Side-chain swaps in a minibinder against an acyl carrier protein

The binder covered a mostly helical face of the acyl carrier protein from an unclassified Aquabacter, where a strip of hydrophobic side chains lay among aspartates and glutamates.

The target sequence was: MTTLSPGALRDWLVNYAATSLSMGKEDIPLDANFDTYGLDSVEVIVMAGVMEEAFEIEIDPSWFFDDPTINGVVAILGRRLAQEEEV

The starting binder, 94 residues long, was: MRKFIYFFVKFLRFLKKKNPKLYEKFKGVINGNIDEEKLEEFEEIVDEIAYFFEDSSEFIDEVFYKDDNGKRRRIFIRRMIKQAILIIRKLRKQ

The predicted pose of the binder on its target:
């Protein structure tokens, strides 16, 4: 069972980006737009889909384009998932 | 949209694994401000993907098992690519 904490979400995204780009995890910026360091729009959509499968949660890829940074995605995922849980 | 995204992700992962050069060409079409006005580049990509699917029974069984002559395959691939381009353009303009 995969944990949904903000830290777990961020760590997953960092690991995915690092692996996809053959970069070190410490080199993945948390507040830079994905495309500025090599994750293009196609790869972001793939990442959203892989994350949806990995965490077994509903993810709308548009969320990854609202604030297209790792921290931005963690924030919107936290809000969207908390909203669904409380309703 | 969710069903299309699920299919599209599977398609991209399969393409990247089996034909990385074609995968990069496809990404270039989508990411390079490609629009339908560049028909020759678009048609070349559609043709290459259609040929790729002819050799990939694994993916064909999942999507096109009943298509006997490849004409429906090419039409489906063209529509899929056009839809992906529209979705990505919409997402980028947010």
């Amino acid at each position: 069972m995969t944990t949904l904490s903000p830290g777990a979400l961020r760590d997953w995204l960092v690991n995915y980006a690092a692996t996809s780009l053959s970069m070190g995890k410490e080199d993945i910026p948390l507040d830079a737009n994905f495309d500025t360091y090599g994750l293009d729009s196609v790869e972001v959509i793939v990442m959203a889909g892989v994350m949806e499968e990995a965490f077994e949660i509903e993810i709308d890829p548009s969320w990854f384009f609202d604030d297209p940074t790792i921290n931005g995605v963690v924030a919107i995922l936290g809000r969207r998932l908390a909203q669904e849980e409380e309703v | 949209m969710r069903k299309f995204i699920y299919f599209f992700v599977k398609f991209l992962r399969f393409l990247k694994k089996k034909n990385p050069k074609l995968y990069e060409k496809f990404k270039g079409v989508i990411n390079g401000n490609i629009d339908e006005e560049k028909l020759e580049e678009f048609e070349e990509i559609v043709d290459e993907i259609a040929y790729f699917f002819e050799d990939s029974s694994e993916f064909i069984d999942e999507v096109f098992y009943k298509d006997d002559n490849g004409k429906r395959r090419r039409i489906f691939i063209r529509r899929m690519i056009k839809q992906a381009i529209l979705i990505i353009r919409k997402l980028r303009k947010q």

The strip included target Val42, Ile45, Val46 and Val50, with Asp40 and Glu43 at one end, Glu52, Glu53 and Glu58 toward the other, and Pro61 and Phe65 alongside. Binder helices 1, 2 and 4 faced it. All structures and changes in binding came from computer modelling, and none was measured. Each variant was built on and compared with the template, the best design up to that point.

The swap p.Arg92Tyr was predicted to bind worse. Arg92, in binder helix 4, had hydrogen-bonded to target Ser41, and with tyrosine there the complex could not be modelled reliably. A flexible, positive side chain may suit this acidic surface better than a ring.

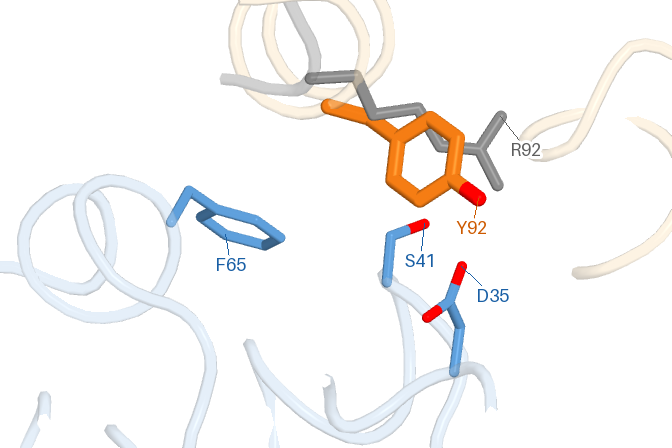
The p.Arg92Tyr swap near target Asp35, Ser41 and Phe65, with the old side chain gray, the new one orange and target residues blue. Each close-up shows one of several predicted models, with close polar atoms joined by dashes; some don't hold up in repeat predictions, and the text doesn't count them.

Together, p.Ile5Met and p.Tyr6Arg in helix 1 were predicted to bind better. Ile5 had rested against target Pro61, whereas the longer methionine also reached Ile45. Tyr6 had lacked a steady partner, but arginine formed salt bridges with target Glu52 and Glu58. Either swap could have been responsible, and both entered the template.

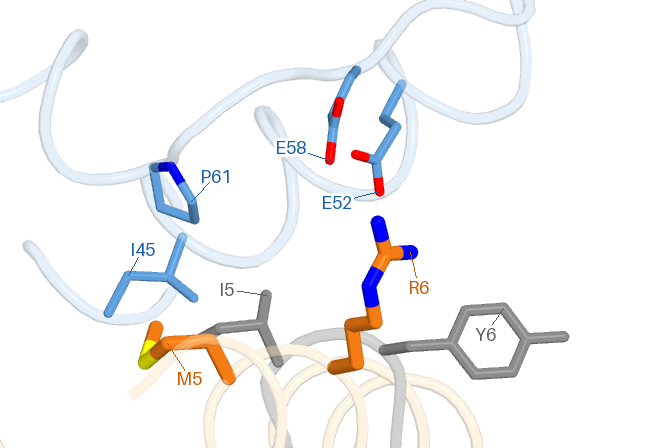
The p.Ile5Met and p.Tyr6Arg swaps with target Ile45, Glu52, Glu58 and Pro61.

With p.Lys16Met, computed binding went down sharply. Lys16 in helix 1 had paired with target Glu43, and the variant had no trustworthy binding geometry. Methionine has similar reach but no charge, which suggested that the salt bridge helped locate the binder.

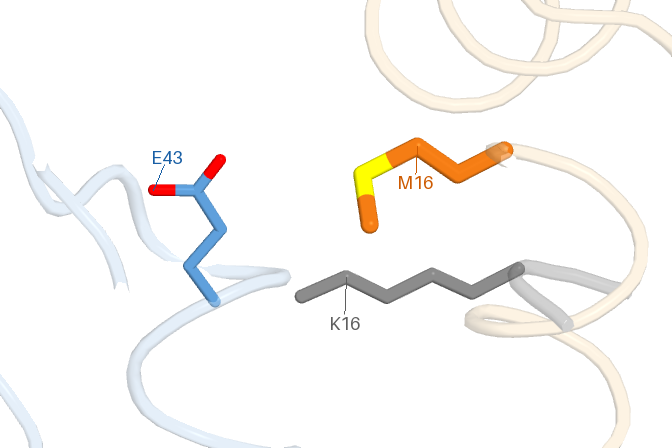
The p.Lys16Met swap beside target Glu43.

The helix 4 pair p.Ile88Gln and p.Arg92Trp was predicted to bind more weakly. Glutamine exchanged the hydrophobic contact with target Ile45 for a hydrogen bond to Ser41. Tryptophan lost the arginine's bond to that serine and lay against target Asp35, Ser41 and Phe65. The new contacts apparently did not repay the losses, though the two effects could not be separated.

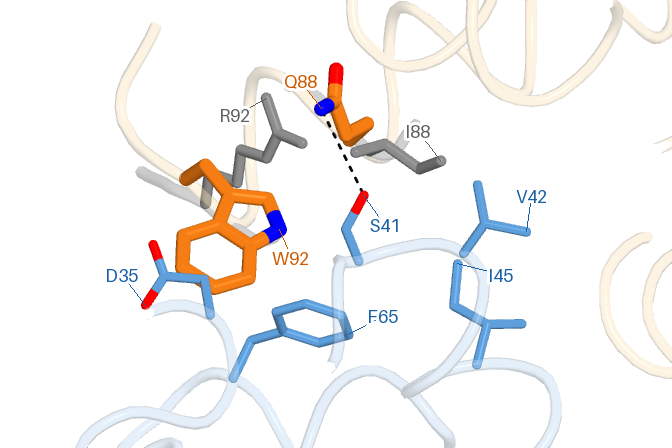
The p.Ile88Gln and p.Arg92Trp swaps among target Asp35, Ser41, Val42, Ile45 and Phe65.

Near the binder's N-terminus, p.Arg2Ser was predicted to boost binding. The arginine's salt bridge to target Glu58 disappeared, and serine found no lasting partner. However, binder Met1 settled against target Ala48, and binder Leu91 against Ile45 and Pro61, while binder Met5 left Pro61. The smaller residue may have allowed a better seating, and it joined the template.

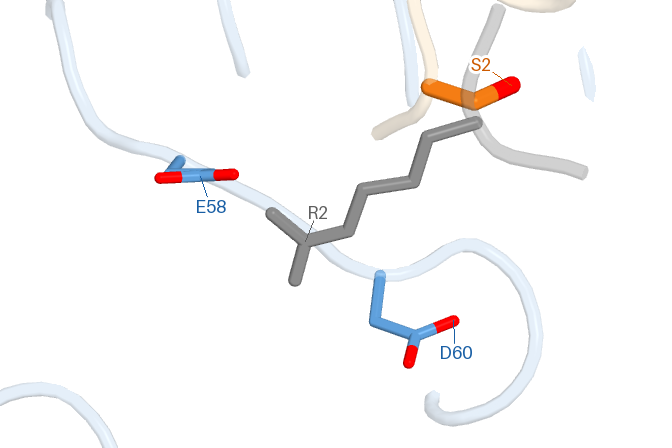
The p.Arg2Ser swap near target Glu58 and Asp60.

Reversing a charge in a binder loop with p.Asp61Lys left computed binding about the same. Neither side chain engaged the target, although binder Asn31 gained a hydrogen bond to target Asp40. Positive charge at this distance seemed to offer little, and the template stayed as it was.

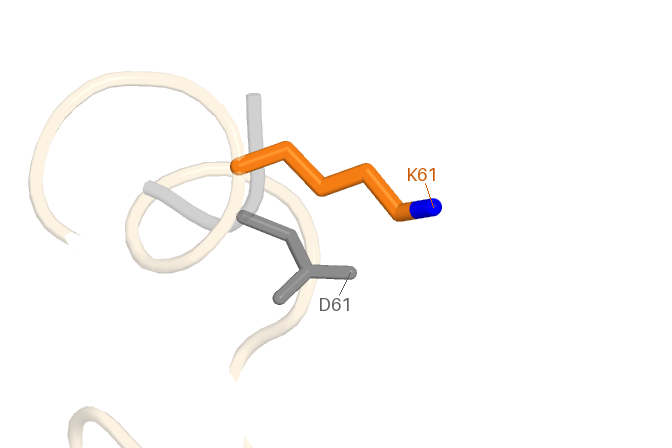
The p.Asp61Lys swap, with no target residue close enough to draw.

The p.Lys17Asn variant was predicted to bind about as well as the template and was set aside. Although next to Lys16 in helix 1, this position made no steady target contact as either lysine or asparagine.

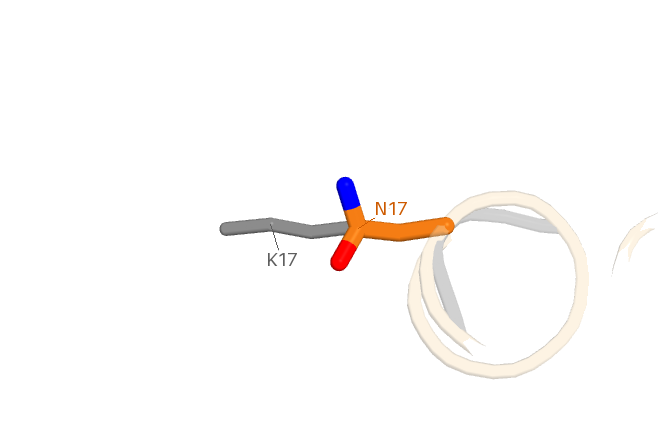
The p.Lys17Asn swap, with no target residue nearby.

Computed binding went up with p.Leu12Ser. Leu12 in helix 1 had leaned on target Val42 and Val46, which serine only grazed. Meanwhile binder Phe8 came onto Val42 and Ile45, and binder Lys27 lay closer against Glu43. Removing bulk perhaps let the neighbouring ring reach the hydrophobic strip. Ser12 was carried forward.

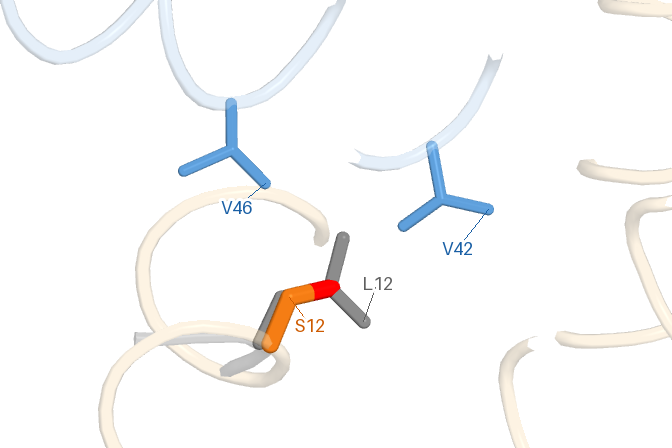
The p.Leu12Ser swap facing target Val42 and Val46.

Combining p.Lys25Arg and p.Ile88Thr made little difference to predicted binding, and neither was kept. Position 25 in helix 2 stayed out of the interface. Ile88 had sat against target Ser41 and Ile45, and the shorter threonine only brushed them, so some loosening here appeared tolerable.

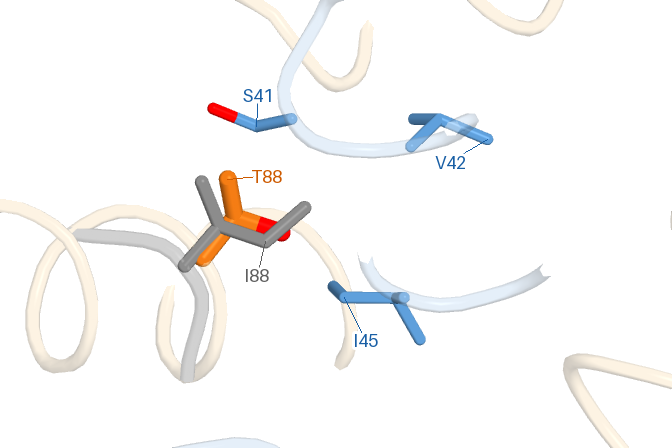
The p.Ile88Thr swap near target Ser41, Val42 and Ile45.

Pairing p.Val9Ala with p.Ile88Thr was predicted to bind far worse. Val9 in helix 1 had nestled among target Ile45, Val46 and Gly49, and alanine no longer reached Ile45. Thr88 again made only glancing contact. Binder Met1 also lost its hold on target Ala48, Gly49 and Glu52, despite new contacts from nearby residues. The earlier tolerance of Thr88 pointed toward Ala9, although loosening two grips on Ile45 at once may have been the real cost.

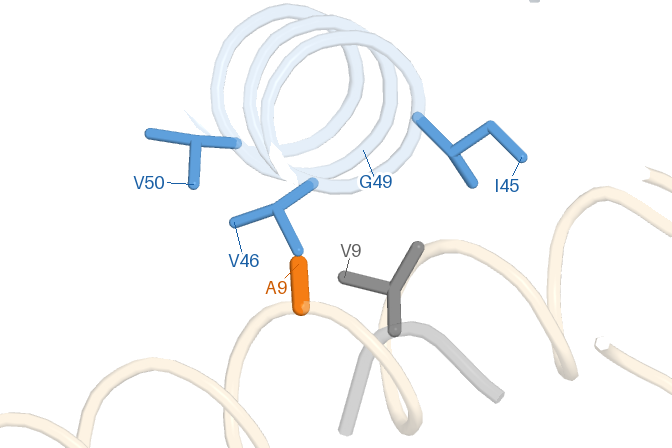
The p.Val9Ala swap over target Ile45, Val46, Gly49 and Val50.

With p.Asp67Pro, computed binding was essentially unchanged. Proline restricts the backbone, but this binder loop position had no steady target contact before or after, and the aspartate was retained.

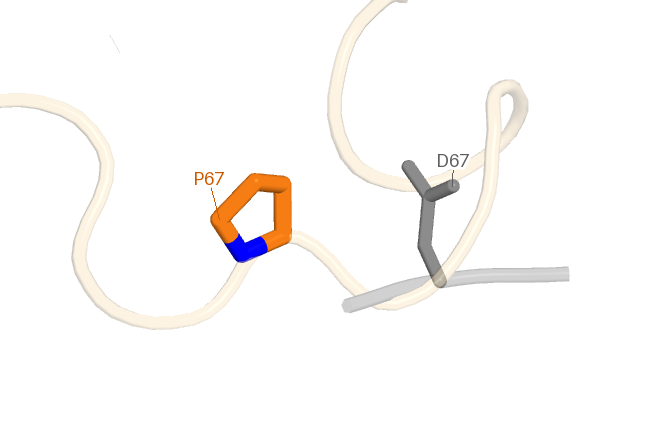
The p.Asp67Pro swap, with the old binder laid onto the new pose and no target residue nearby.

In helix 2, p.Tyr23Phe had no clear effect on predicted binding. Removing the hydroxyl cost a hydrogen bond to target Glu43, but the ring stayed against that residue and also met Val42. The hydrophobic gain may have offset the polar loss. The template kept its tyrosine.

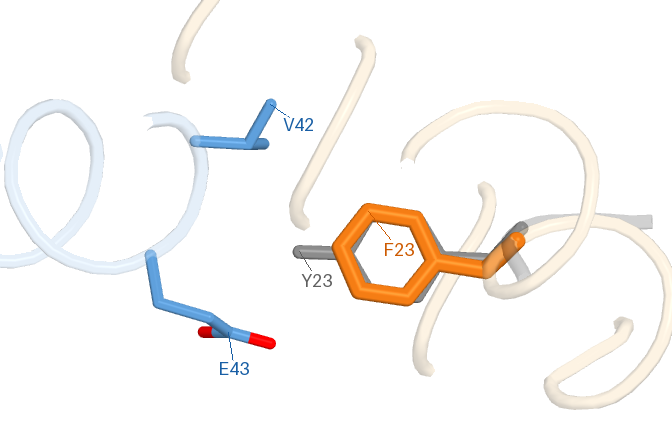
The p.Tyr23Phe swap beside target Val42 and Glu43.

Further along helix 2, p.Phe26Leu was also predicted to bind much as before. Neither residue held the target, and a new contact between binder Ile88 and target Val42 brought no evident benefit, so the swap was dropped.

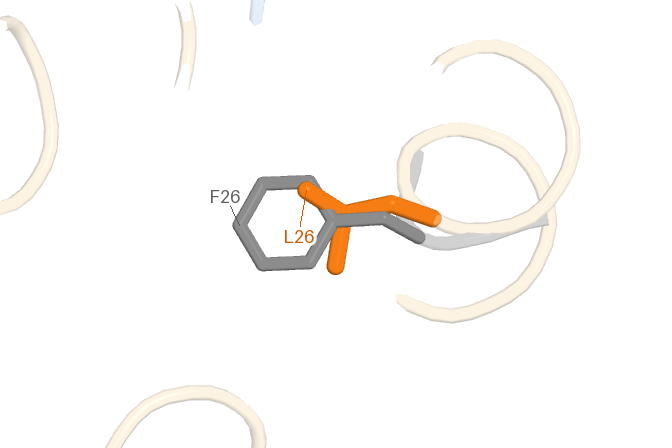
The p.Phe26Leu swap, with no target residue within drawing range.

On its own, p.Ile88Ser was predicted to diminish binding greatly. Serine gave up target Ser41 and Ile45 and touched Phe65 instead. Other contacts shifted too: binder Arg13 lost its salt bridge to target Glu53, and binder Tyr23 and Lys27 no longer pressed against Glu43. Threonine keeps a branched shape and a methyl group that serine lacks, which may be why it had been tolerated.

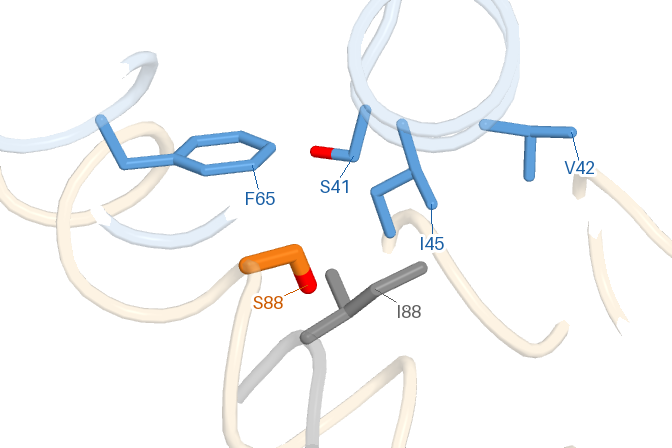
The p.Ile88Ser swap among target Ser41, Val42, Ile45 and Phe65.

Computed binding held about level with p.Asn31Thr, which was not adopted. Asn31 in helix 2 had hydrogen-bonded to target Asp40 and the backbone of Val42, while threonine merely rested against Asp40. Those bonds seemed dispensable, perhaps because water can replace them at an interface's edge.

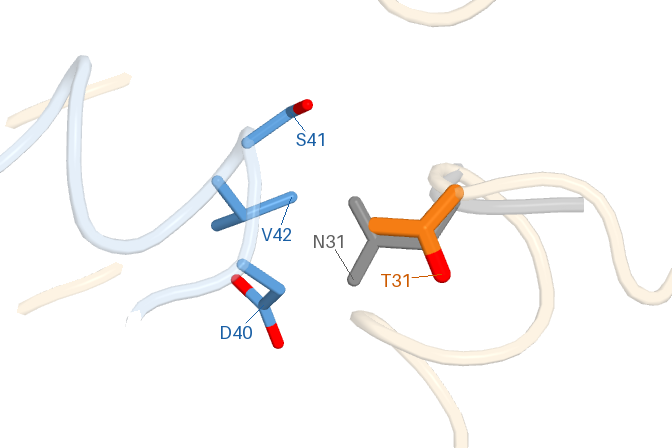
The p.Asn31Thr swap near target Asp40, Ser41 and Val42.

The p.Phe8Met variant was predicted to bind much more weakly. The helix 1 ring had covered target Val42 and Ile45, whereas methionine held neither. Binder Met5 regained target Pro61, but binder Tyr23 eased away from Glu43. Hydrophobicity alone was apparently insufficient, and the broad, rigid ring probably mattered.

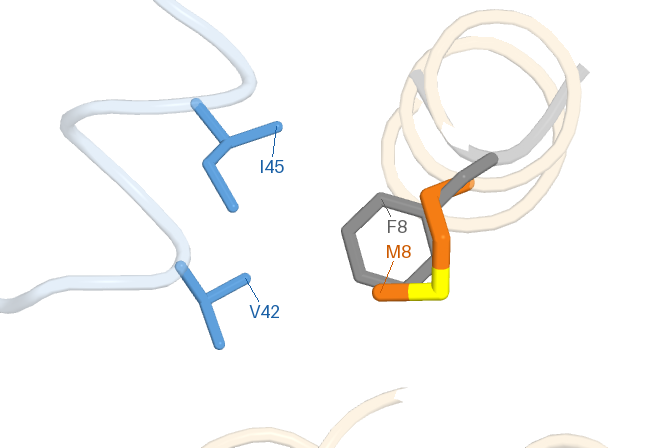
The p.Phe8Met swap facing target Val42 and Ile45.

Predicted binding scarcely moved with p.Arg13Gln. Arg13 in helix 1 had stretched across target Val46 and Val50 to pair with Glu53, while glutamine only skimmed the valines. Binder Lys10 took over the salt bridge, which may have masked the loss. Arg13 stayed in the template.

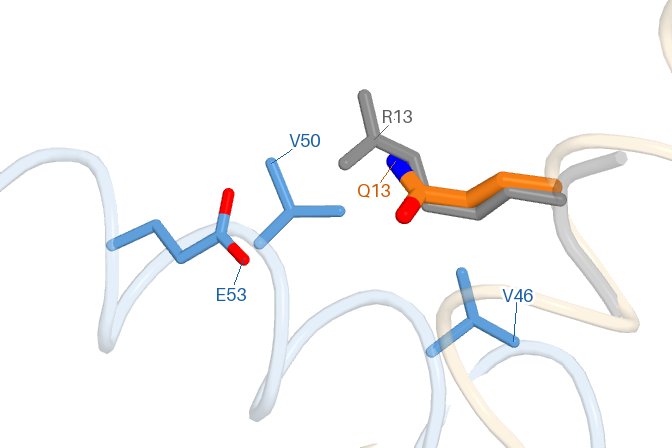
The p.Arg13Gln swap near target Val46, Val50 and Glu53.

Enlarging a helix 4 side chain with p.Leu91Trp gave about the same computed binding, and the leucine remained. Both residues lay against target Ile45, Pro61, Ser62 and Phe65, and small gains elsewhere made no evident difference. This patch seemed to accept extra bulk without rewarding it.

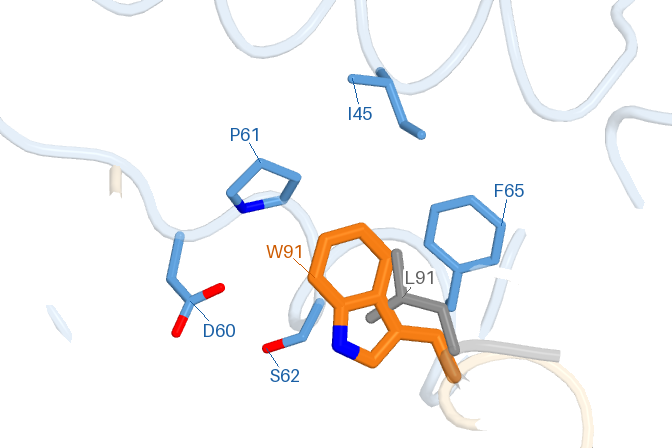
The p.Leu91Trp swap among target Ile45, Asp60, Pro61, Ser62 and Phe65.

The best design overall carried p.Arg2Ser, p.Ile5Met, p.Tyr6Arg and p.Leu12Ser. It was predicted to bind far better than the starting binder, and its interface was modelled with confidence.

Its sequence was: MSKFMRFFVKFSRFLKKKNPKLYEKFKGVINGNIDEEKLEEFEEIVDEIAYFFEDSSEFIDEVFYKDDNGKRRRIFIRRMIKQAILIIRKLRKQ

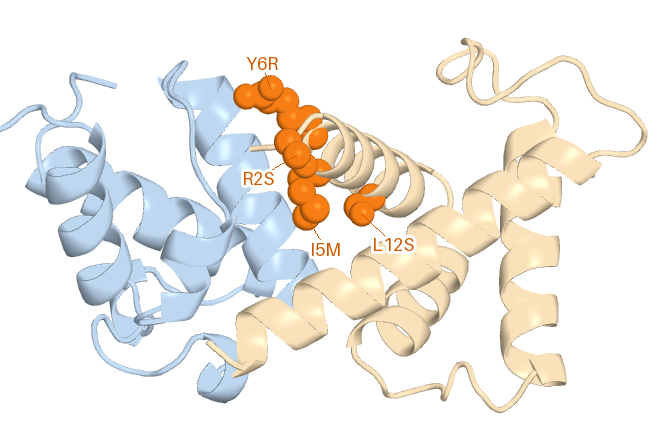
The whole final complex, with the target pale blue, the binder pale orange and side chains that differ from the start as orange spheres.

The predictions favored close hydrophobic cover of target Val42, Ile45 and Val46. On the binder, that meant an aromatic ring at position 8, probably at least valine's bulk at 9, and a branched side chain at 88, with Met5 also meeting Ile45. Leucine or tryptophan at 91 served for the patch around target Pro61 and Phe65. Small serines were preferred at binder positions 2 and 12, apparently because they let other residues sit better.

Around that core, the predictions favored positive charge placed directly against target acids, most clearly binder Lys16 against Glu43. Binder Arg6 met Glu52, though it was never tested alone, and Lys27 met Asp40 and Glu43 but was never varied. Arginine at 92, beside target Ser41, fared better than the variants carrying rings there. The hydrogen bonds of binder Tyr23 and Asn31 were negotiable, and swaps away from the interface achieved little. The changes to avoid were removing the charge at 16, replacing the ring at 8, shrinking 88 to serine, and trimming 9 and 88 together.